Shaping an antibody against ClpS

ClpS is an adapter protein that delivers substrates to the bacterial ATP-dependent Clp protease. Our target comes from an Acidobacteriota bacterium, and the sequence may cover just one domain. The site combines helical surfaces with two loops, mixing acidic side chains with hydrophobic patches.

The target sequence: MVVLLNDDYTTMDFVIRVLETVFQKSPVEAYRVMMHVHVNGRGIAGVYPFEIAETKVDTVATMARDEGFPLKATIEES

The starting antibody Fv: VH: EVQLQQSGAELVKPGASVKLSCTASGFTLKRFIIHWVKQRPEQGLEWIGRINPIFGRTKYDPKFQGKATITADTSSNSAYLQLSSLTSEDTAVYYCSRSDKFYPFDYWGQGTLVTVSA VL: DIQMTQSPSSLSASLGGKVTITCKASQDIYFLLAWYQHKPGKGPRLLIHYAFSLQPGIPSRFSGSGSGRDYSFSISNLEPEDIATYYCLQTWTGPTFGGGTKLEIK

This is the structural model for those sequences.
């Protein structure tokens, strides 16, 4: 399970971009997950085999660093 | 109460540089992304670039690489746009704007007219 | 670089009427589209973000819709204060503004 963590600095537009490009969410689902992360402090971005989950977490970190955002993703057992 | 107050109009000669300021009141600049936008006479809006003041990270539209330099000073709650090697193509109104977490470009300054005249 | 084609470039309408403005992106922008009102001597005003979500305090006679590359903005029950230039903005990459639509009330 890959989980996104809320922060006060990462924009909604960037979170939606991550959810659509890295986690292949539809626009409606990306908005819903983004709002869930905002309201609850964290939200599930998707469920994957461990090696795929690691790659997606790394991709989120690279994208966030390149745009200057502190967005983080973690892996949790489902 | 949220305001972005921009510096006054500039009349400058070709080849010179100019530095425009944008001062925030009613909010803390470092919590927001600050953008700069150009509007030439009778033309639309062009995004120049942005700064994330916490990290000092900038991003520019390729058209403005080398032309524009965006900086911020969190102690004065201000952002700045420097334009170099001015030509008549740089005659425009320049706006600063912020992005909220949810609302892109939600508050704008009043604009600063820069006139480049020989 | 995403090109935004905004139509029409100018538009005349009667008080109380309805107008629709469109923006077409050169690629999918996934609802990351905002609409702004710009009056001379002022900075633009955010009306709608995420294609259809009204900014707090904006009247419900303003609306937005669309998906993929094709987005629309409408004003119903036109009032004299609606005389302005309107712009779309995509925020997927860039960002990029549309060319603008000048609205006149006849």
């Amino acid at each position: 399970m890959v989980v996104l963590l809320n922060d006060d600095y990462t924009t909604m537009d960037f979170v939606i971009r991550v959810l659509e490009t890295v986690f292949q969410k539809s626009p409606v689902e990306a908005y819903r997950v983004m709002m869930h992360v905002h309201v609850n402090g964290r939200g599930i971005a998707g469920v994957y085999p461990f090696e795929i989950a690691e790659t997606k977490v790394d991709t989120v970190a690279t994208m966030a660093r390149d745009e200057g955002f502190p967005l983080k993703a973690t892996i949790e057992e489902s | 109460e949220v305001q972005l107050q921009q510096s006054g109009a500039e009349l400058v000669k070709p080849g010179a540089s100019v530095k425009l300021s944008c001062t925030a009141s009613g909010f803390t600049l470092k919590r927001f992304i600050i953008h700069w936008v150009k509007q030439r006479p009778e033309q639309g809006l062009e995004w120049i670039g942005r700064i994330n003041p916490i990290f000092g990270r900038t991003k520019y539209d390729p058209k403005f690489q080398g032309k524009a330099t965006i900086t911020a000073d969190t102690s004065s709650n201000s952002a700045y746009l420097q334009l170099s090697s001015l030509t008549s193509e740089d005659t425009a109104v320049y706006y600063c704007s912020r992005s909220d977490k949810f609302y892109p470009f939600d508050y704008w300054g009043q604009g600063t007219l820069v006139t480049v005249s020989a | 670089d995403i090109q935004m084609t905004q139509s029409p470039s100018s538009l005349s309408a009667s008080l109380g009427g309805k107008v629709t403005i469109t923006c077409k992106a050169s690629q999918d922008i996934y609802f990351l589209l905002a609409w702004y009102q710009h009056k001379p001597g002022k900075g633009p005003r955010l009306l709608i973000h995420y294609a259809f979500s009204l900014q707090p305090g904006i009247p419900s006679r303003f609306s937005g819709s669309g998906s993929g590359r094709d987005y629309s903005f409408s004003i119903s029950n036109l009032e004299p204060e609606d005389i302005a230039t309107y712009y779309c903005l995509q925020t997927w990459t860039g960002p990029t503004f549309g060319g603008g639509t000048k609205l006149e009330i006849k």

Every structure and outcome here is computed, and nothing about binding has been measured. Numbering is sequential along each chain. Antibody residues are marked VH or VL, and unmarked residues belong to ClpS.

1. Q: VH F102 in CDR-H3 packs against M12, M34, M35 and H38, while VL Y30 in CDR-L1 rests on E20. What do VH F102L and VL Y30S do together? A: The pair is predicted to be strongly advantageous and becomes the running best. The leucine keeps only M12, while the serine hydrogen-bonds to E20 and touches P27. A small hydroxyl side chain may suit that carboxylate better than a ring does, but neither replacement can take the credit alone.

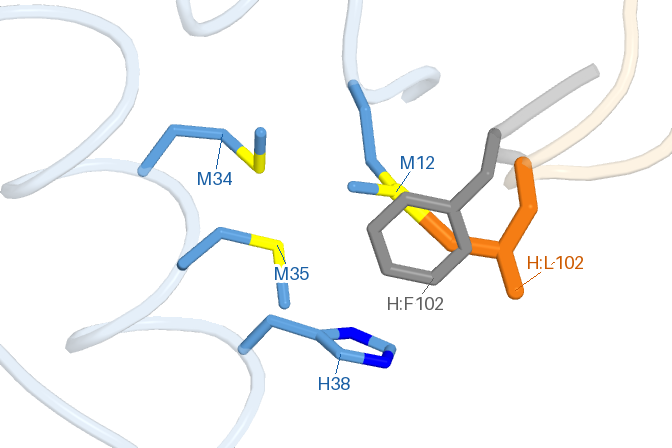
VH F102L beside M12, M34, M35 and H38, with the old side chain gray, the new one orange and target residues blue, as in all close-ups. Throughout, dashed lines are the polar contacts of just the one model drawn; the description keeps to bonds found in a majority of the models.

2. Q: VH K30 in CDR-H1 only grazes Y9. How does VH K30S fare? A: It is predicted to be tolerated, and the running best stands. Serine is just as marginal a neighbor to Y9, so this position probably contributes little.

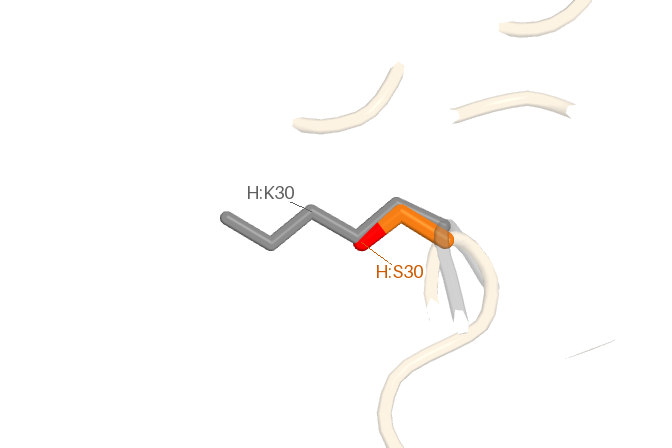
VH K30S, with no target residue near enough to draw.

3. Q: VH I54 in CDR-H2 leans on the loop residue Y9. What about VH I54K? A: This mutant is also predicted to be tolerated, and is not kept. Lysine still packs on Y9 and adds a hydrogen bond to it, which may merely repay the cost of restraining a flexible, charged side chain.

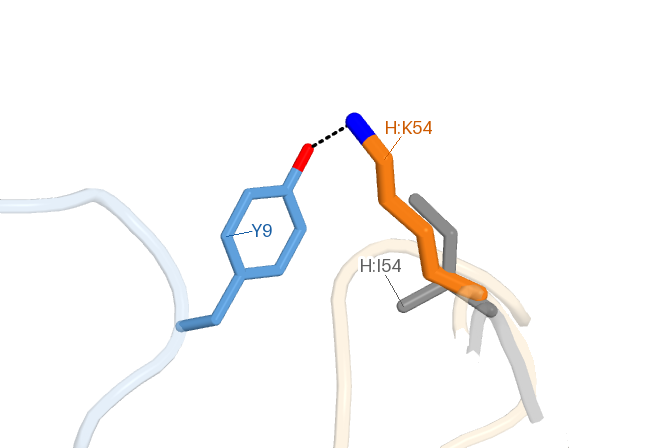
VH I54K next to Y9.

4. Q: VH F55 in CDR-H2 covers P70, and VL S30 contacts E20 and P27. What follows from VH F55L with VL S30R? A: The combination is predicted to be severely damaging and is dropped. Leucine still meets P70, and arginine keeps both neighbors while forming a salt bridge with E20. These contacts do not explain the loss, and either replacement could be responsible.

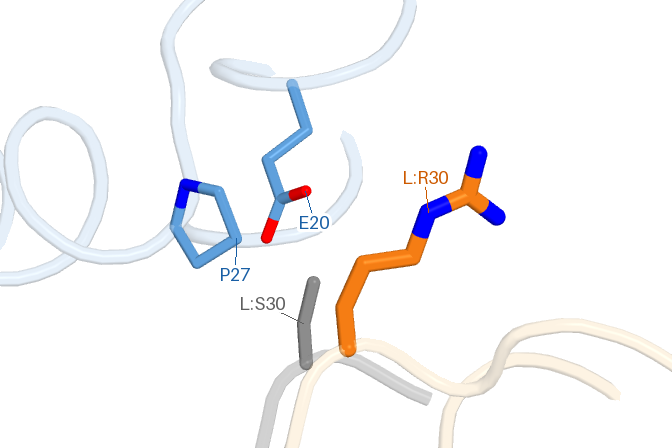
VL S30R with E20 and P27.

5. Q: VH R57 in CDR-H2 hydrogen-bonds to the R65 backbone and packs on G68. How does VH R57Q compare? A: The replacement is predicted to be tolerated, leaving the running best unchanged. Glutamine stays on G68 and bonds to the backbones of R65, D66 and G68. A positive charge seems unnecessary here, and the extra bonds bring no evident gain.

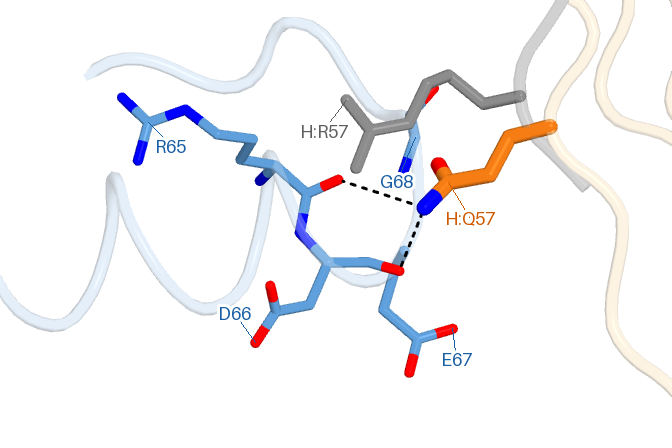
VH R57Q alongside R65, D66, E67 and G68.

6. Q: VH P104 in CDR-H3 just brushes D13, while VL L32 in CDR-L1 sits against the helical residues D13 and I16. What happens with VH P104A and VL L32F? A: Together they are predicted to be severely damaging, and both are discarded. The mutant has no reliable modelled pose, so its contacts cannot be read. The ring may crowd the helix, or losing proline may loosen CDR-H3.

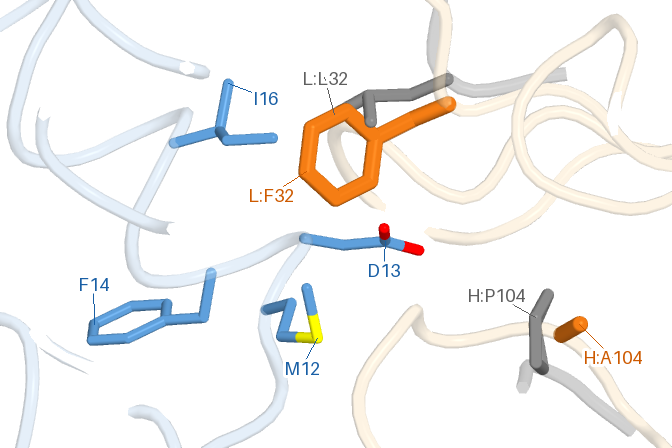
VL L32F and VH P104A, overlaid on the earlier pose with M12, D13, F14 and I16.

7. Q: What does VL L32S do by itself at that same contact with D13 and I16? A: It is predicted to be highly damaging and is set aside. Serine gains a hydrogen bond to D13 but loses I16, and VL W92 loses touch with T21. Leucine's hydrophobic fit probably matters more than an added polar bond.

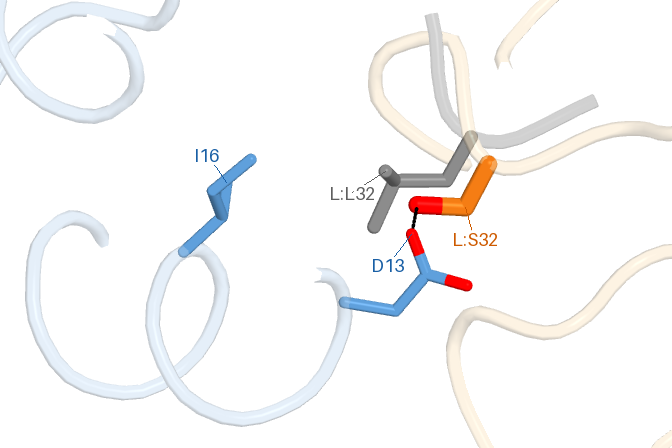
VL L32S facing D13 and I16.

8. Q: VH R50 in CDR-H2 holds E67 through a salt bridge and a bond to its backbone, and VL L32 lies on D13 and I16. How do VH R50Y and VL L32E perform? A: This mutant is predicted to be severely damaging, so the running best remains. No dependable pose emerges. Glutamate would put negative charge beside D13 and hydrophobic I16, a plausible cause, though the two replacements are not separated.

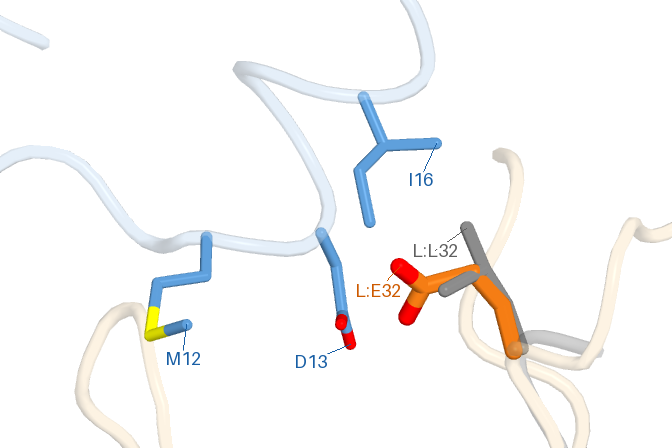
VL L32E, overlaid on the earlier pose with M12, D13 and I16.

9. Q: VH R57 still touches G68 and the R65 backbone. What is the effect of VH R57T? A: It is predicted to be advantageous and joins the running best. Threonine packs on G68 and hydrogen-bonds to its backbone. Since glutamine also made those contacts without a gain, the benefit may come from making them with a shorter, less flexible side chain.

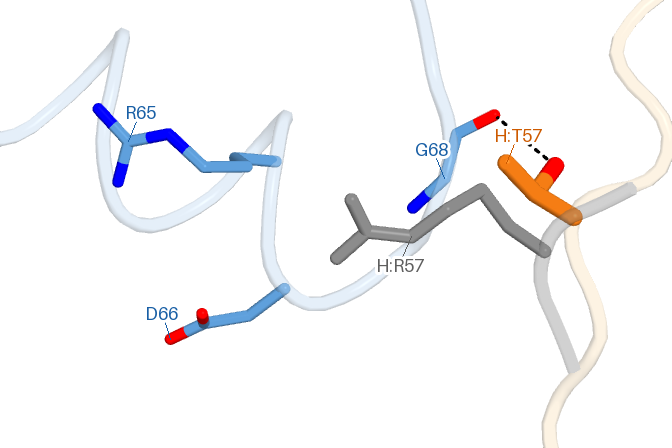
VH R57T near R65, D66 and G68.

10. Q: VH D100 in CDR-H3 lies at the fringe of T11, and VL T91 in CDR-L3 hydrogen-bonds to D13. What comes of VH D100N with VL T91F? A: The pair is predicted to be damaging and is not kept. Asparagine remains peripheral, while phenylalanine touches D13 but cannot hydrogen-bond to it. That lost bond is a likely cause, although removing the VH charge could also matter.

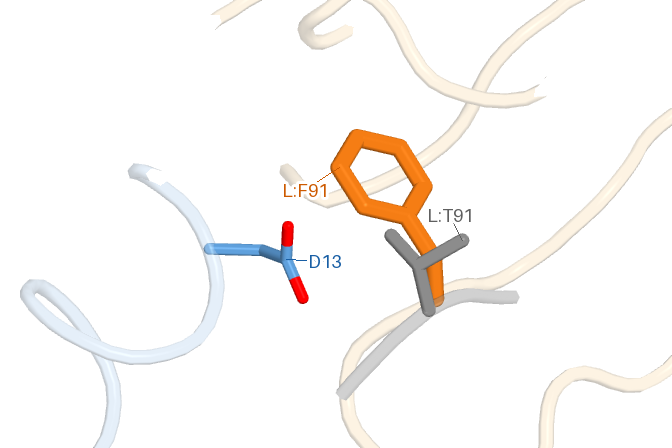
VL T91F beside D13.

11. Q: In CDR-L3, VL T93 packs on R17, while VL P95 has no consistent target contact. How do VL T93Y and VL P95Y fare? A: They are predicted to be advantageous, and both carry forward. VL Y93 lies against R17, VL Y95 makes no lasting contact, and VH K59 gains a bond to the D66 backbone. An aromatic face suits arginine, but a change in loop shape could equally explain the gain.

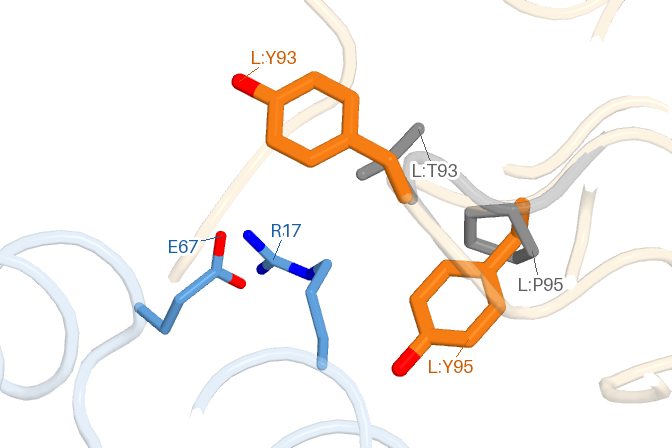
VL T93Y and VL P95Y with R17 and E67.

12. Q: With VL Y93 now resting on R17, what does VL Y93D do? A: The replacement is predicted to be tolerated, and tyrosine stays. Aspartate gives up R17 and sits near the like-charged E67. The contacts do not explain why this costs so little, but the result suggests that the ring was not essential to the previous gain.

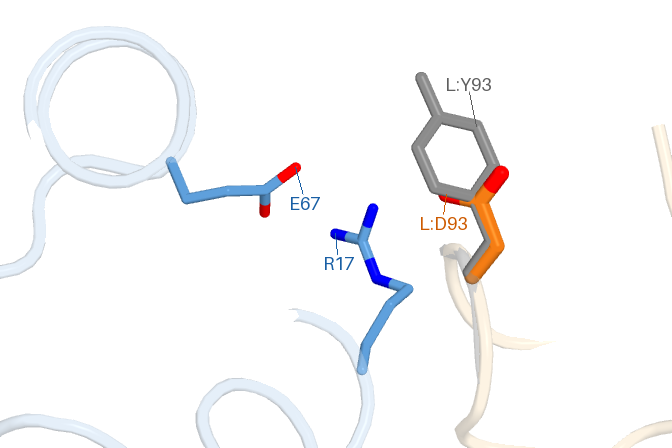
VL Y93D with R17 and E67.

13. Q: VH K101 in CDR-H3 hydrogen-bonds to N6, H38 and the D7 backbone, packs on D7 and D8, and pairs its backbone with that of M12. What about VH K101Y? A: It is predicted to be damaging, so lysine remains. Tyrosine keeps the backbone pairing, packs on T10, T11, M12, M34 and H38, and bonds to the M34 backbone. Broader packing apparently cannot replace the lysine's hydrogen bonds and its positive charge beside an acidic loop.

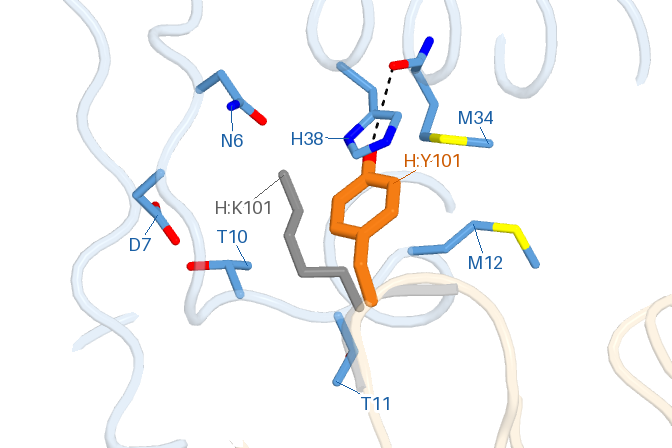
VH K101Y among N6, D7, T10, T11, M12, M34 and H38.

14. Q: VH R50 salt-bridges E67 and touches F69, while VH N52, also in CDR-H2, only skims Y9 and G68. What results from VH R50Y with VH N52L? A: This mutant is predicted to be advantageous and becomes the running best. Tyrosine hydrogen-bonds to the side chain and backbone of E67, and leucine packs on F69. The pair may divide the polar and hydrophobic jobs well, with VH K59 still supplying a salt bridge to E67. This also points toward VL L32E as the trouble in mutant 8.

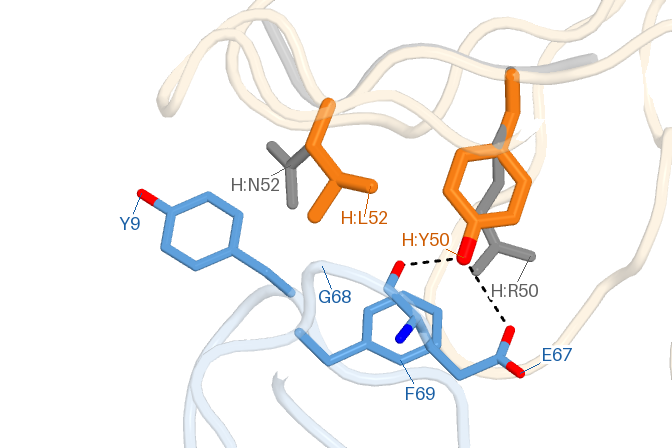
VH R50Y and VH N52L with Y9, E67, G68 and F69.

15. Q: VH I54 packs on Y9, and VL S30 hydrogen-bonds to E20. How do VH I54Y and VL S30Y compare? A: Together they are predicted to be damaging, and neither is kept. The tyrosines pack on Y9 and E20 respectively, but the hydrogen bond to E20 disappears. This fits a preference for serine at VL position 30, though that position never changes alone.

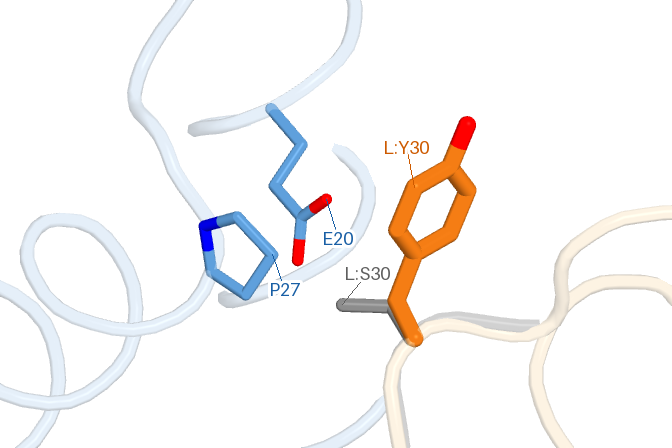
VL S30Y beside E20 and P27.

The best design overall is mutant 14, which carries VH R50Y, N52L, R57T and F102L, plus VL Y30S, T93Y and P95Y. It is predicted to be far better than the start, with a confidently modelled interface.

Its sequence: VH: EVQLQQSGAELVKPGASVKLSCTASGFTLKRFIIHWVKQRPEQGLEWIGYILPIFGTTKYDPKFQGKATITADTSSNSAYLQLSSLTSEDTAVYYCSRSDKLYPFDYWGQGTLVTVSA VL: DIQMTQSPSSLSASLGGKVTITCKASQDISFLLAWYQHKPGKGPRLLIHYAFSLQPGIPSRFSGSGSGRDYSFSISNLEPEDIATYYCLQTWYGYTFGGGTKLEIK

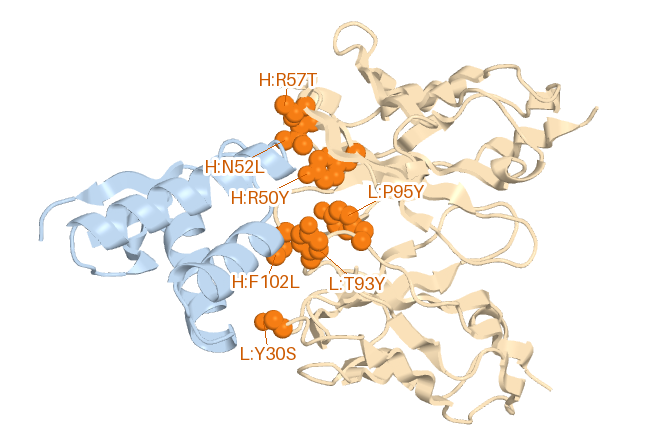
The whole final complex, with ClpS pale blue, the antibody pale orange and side chains that differ from the start as orange spheres.

So what does ClpS want from a binder? Along the helix bearing D13 and E20, the predictions favor leucine at VL 32 against D13 and I16, with small hydrogen-bond donors at VL 91 for D13 and probably VL 30 for E20. VL W92 covers R17, E20 and T21, while VL F31 and VL Y50 meet P27 and Y31, though these three are never varied. In CDR-H3, the favored arrangement is lysine at VH 101 for N6, D7 and H38, with leucine at VH 102 on M12.

Around E67 to P70, the predictions favor tyrosine at VH 50 paired with leucine at VH 52, and a compact threonine at VH 57. VH K59 supplies the charge for E67, while VH I33, I54 and F55 cover F69, Y9 and P70. VH 30 and VL 93 appear more forgiving.

The models argue against replacing VL L32 with a polar residue or VH K101 with an aromatic one. Less certainly, they disfavor bulky side chains at VL 30, 32 and 91. On this surface, an extra hydrogen bond or salt bridge does not by itself predict a better design.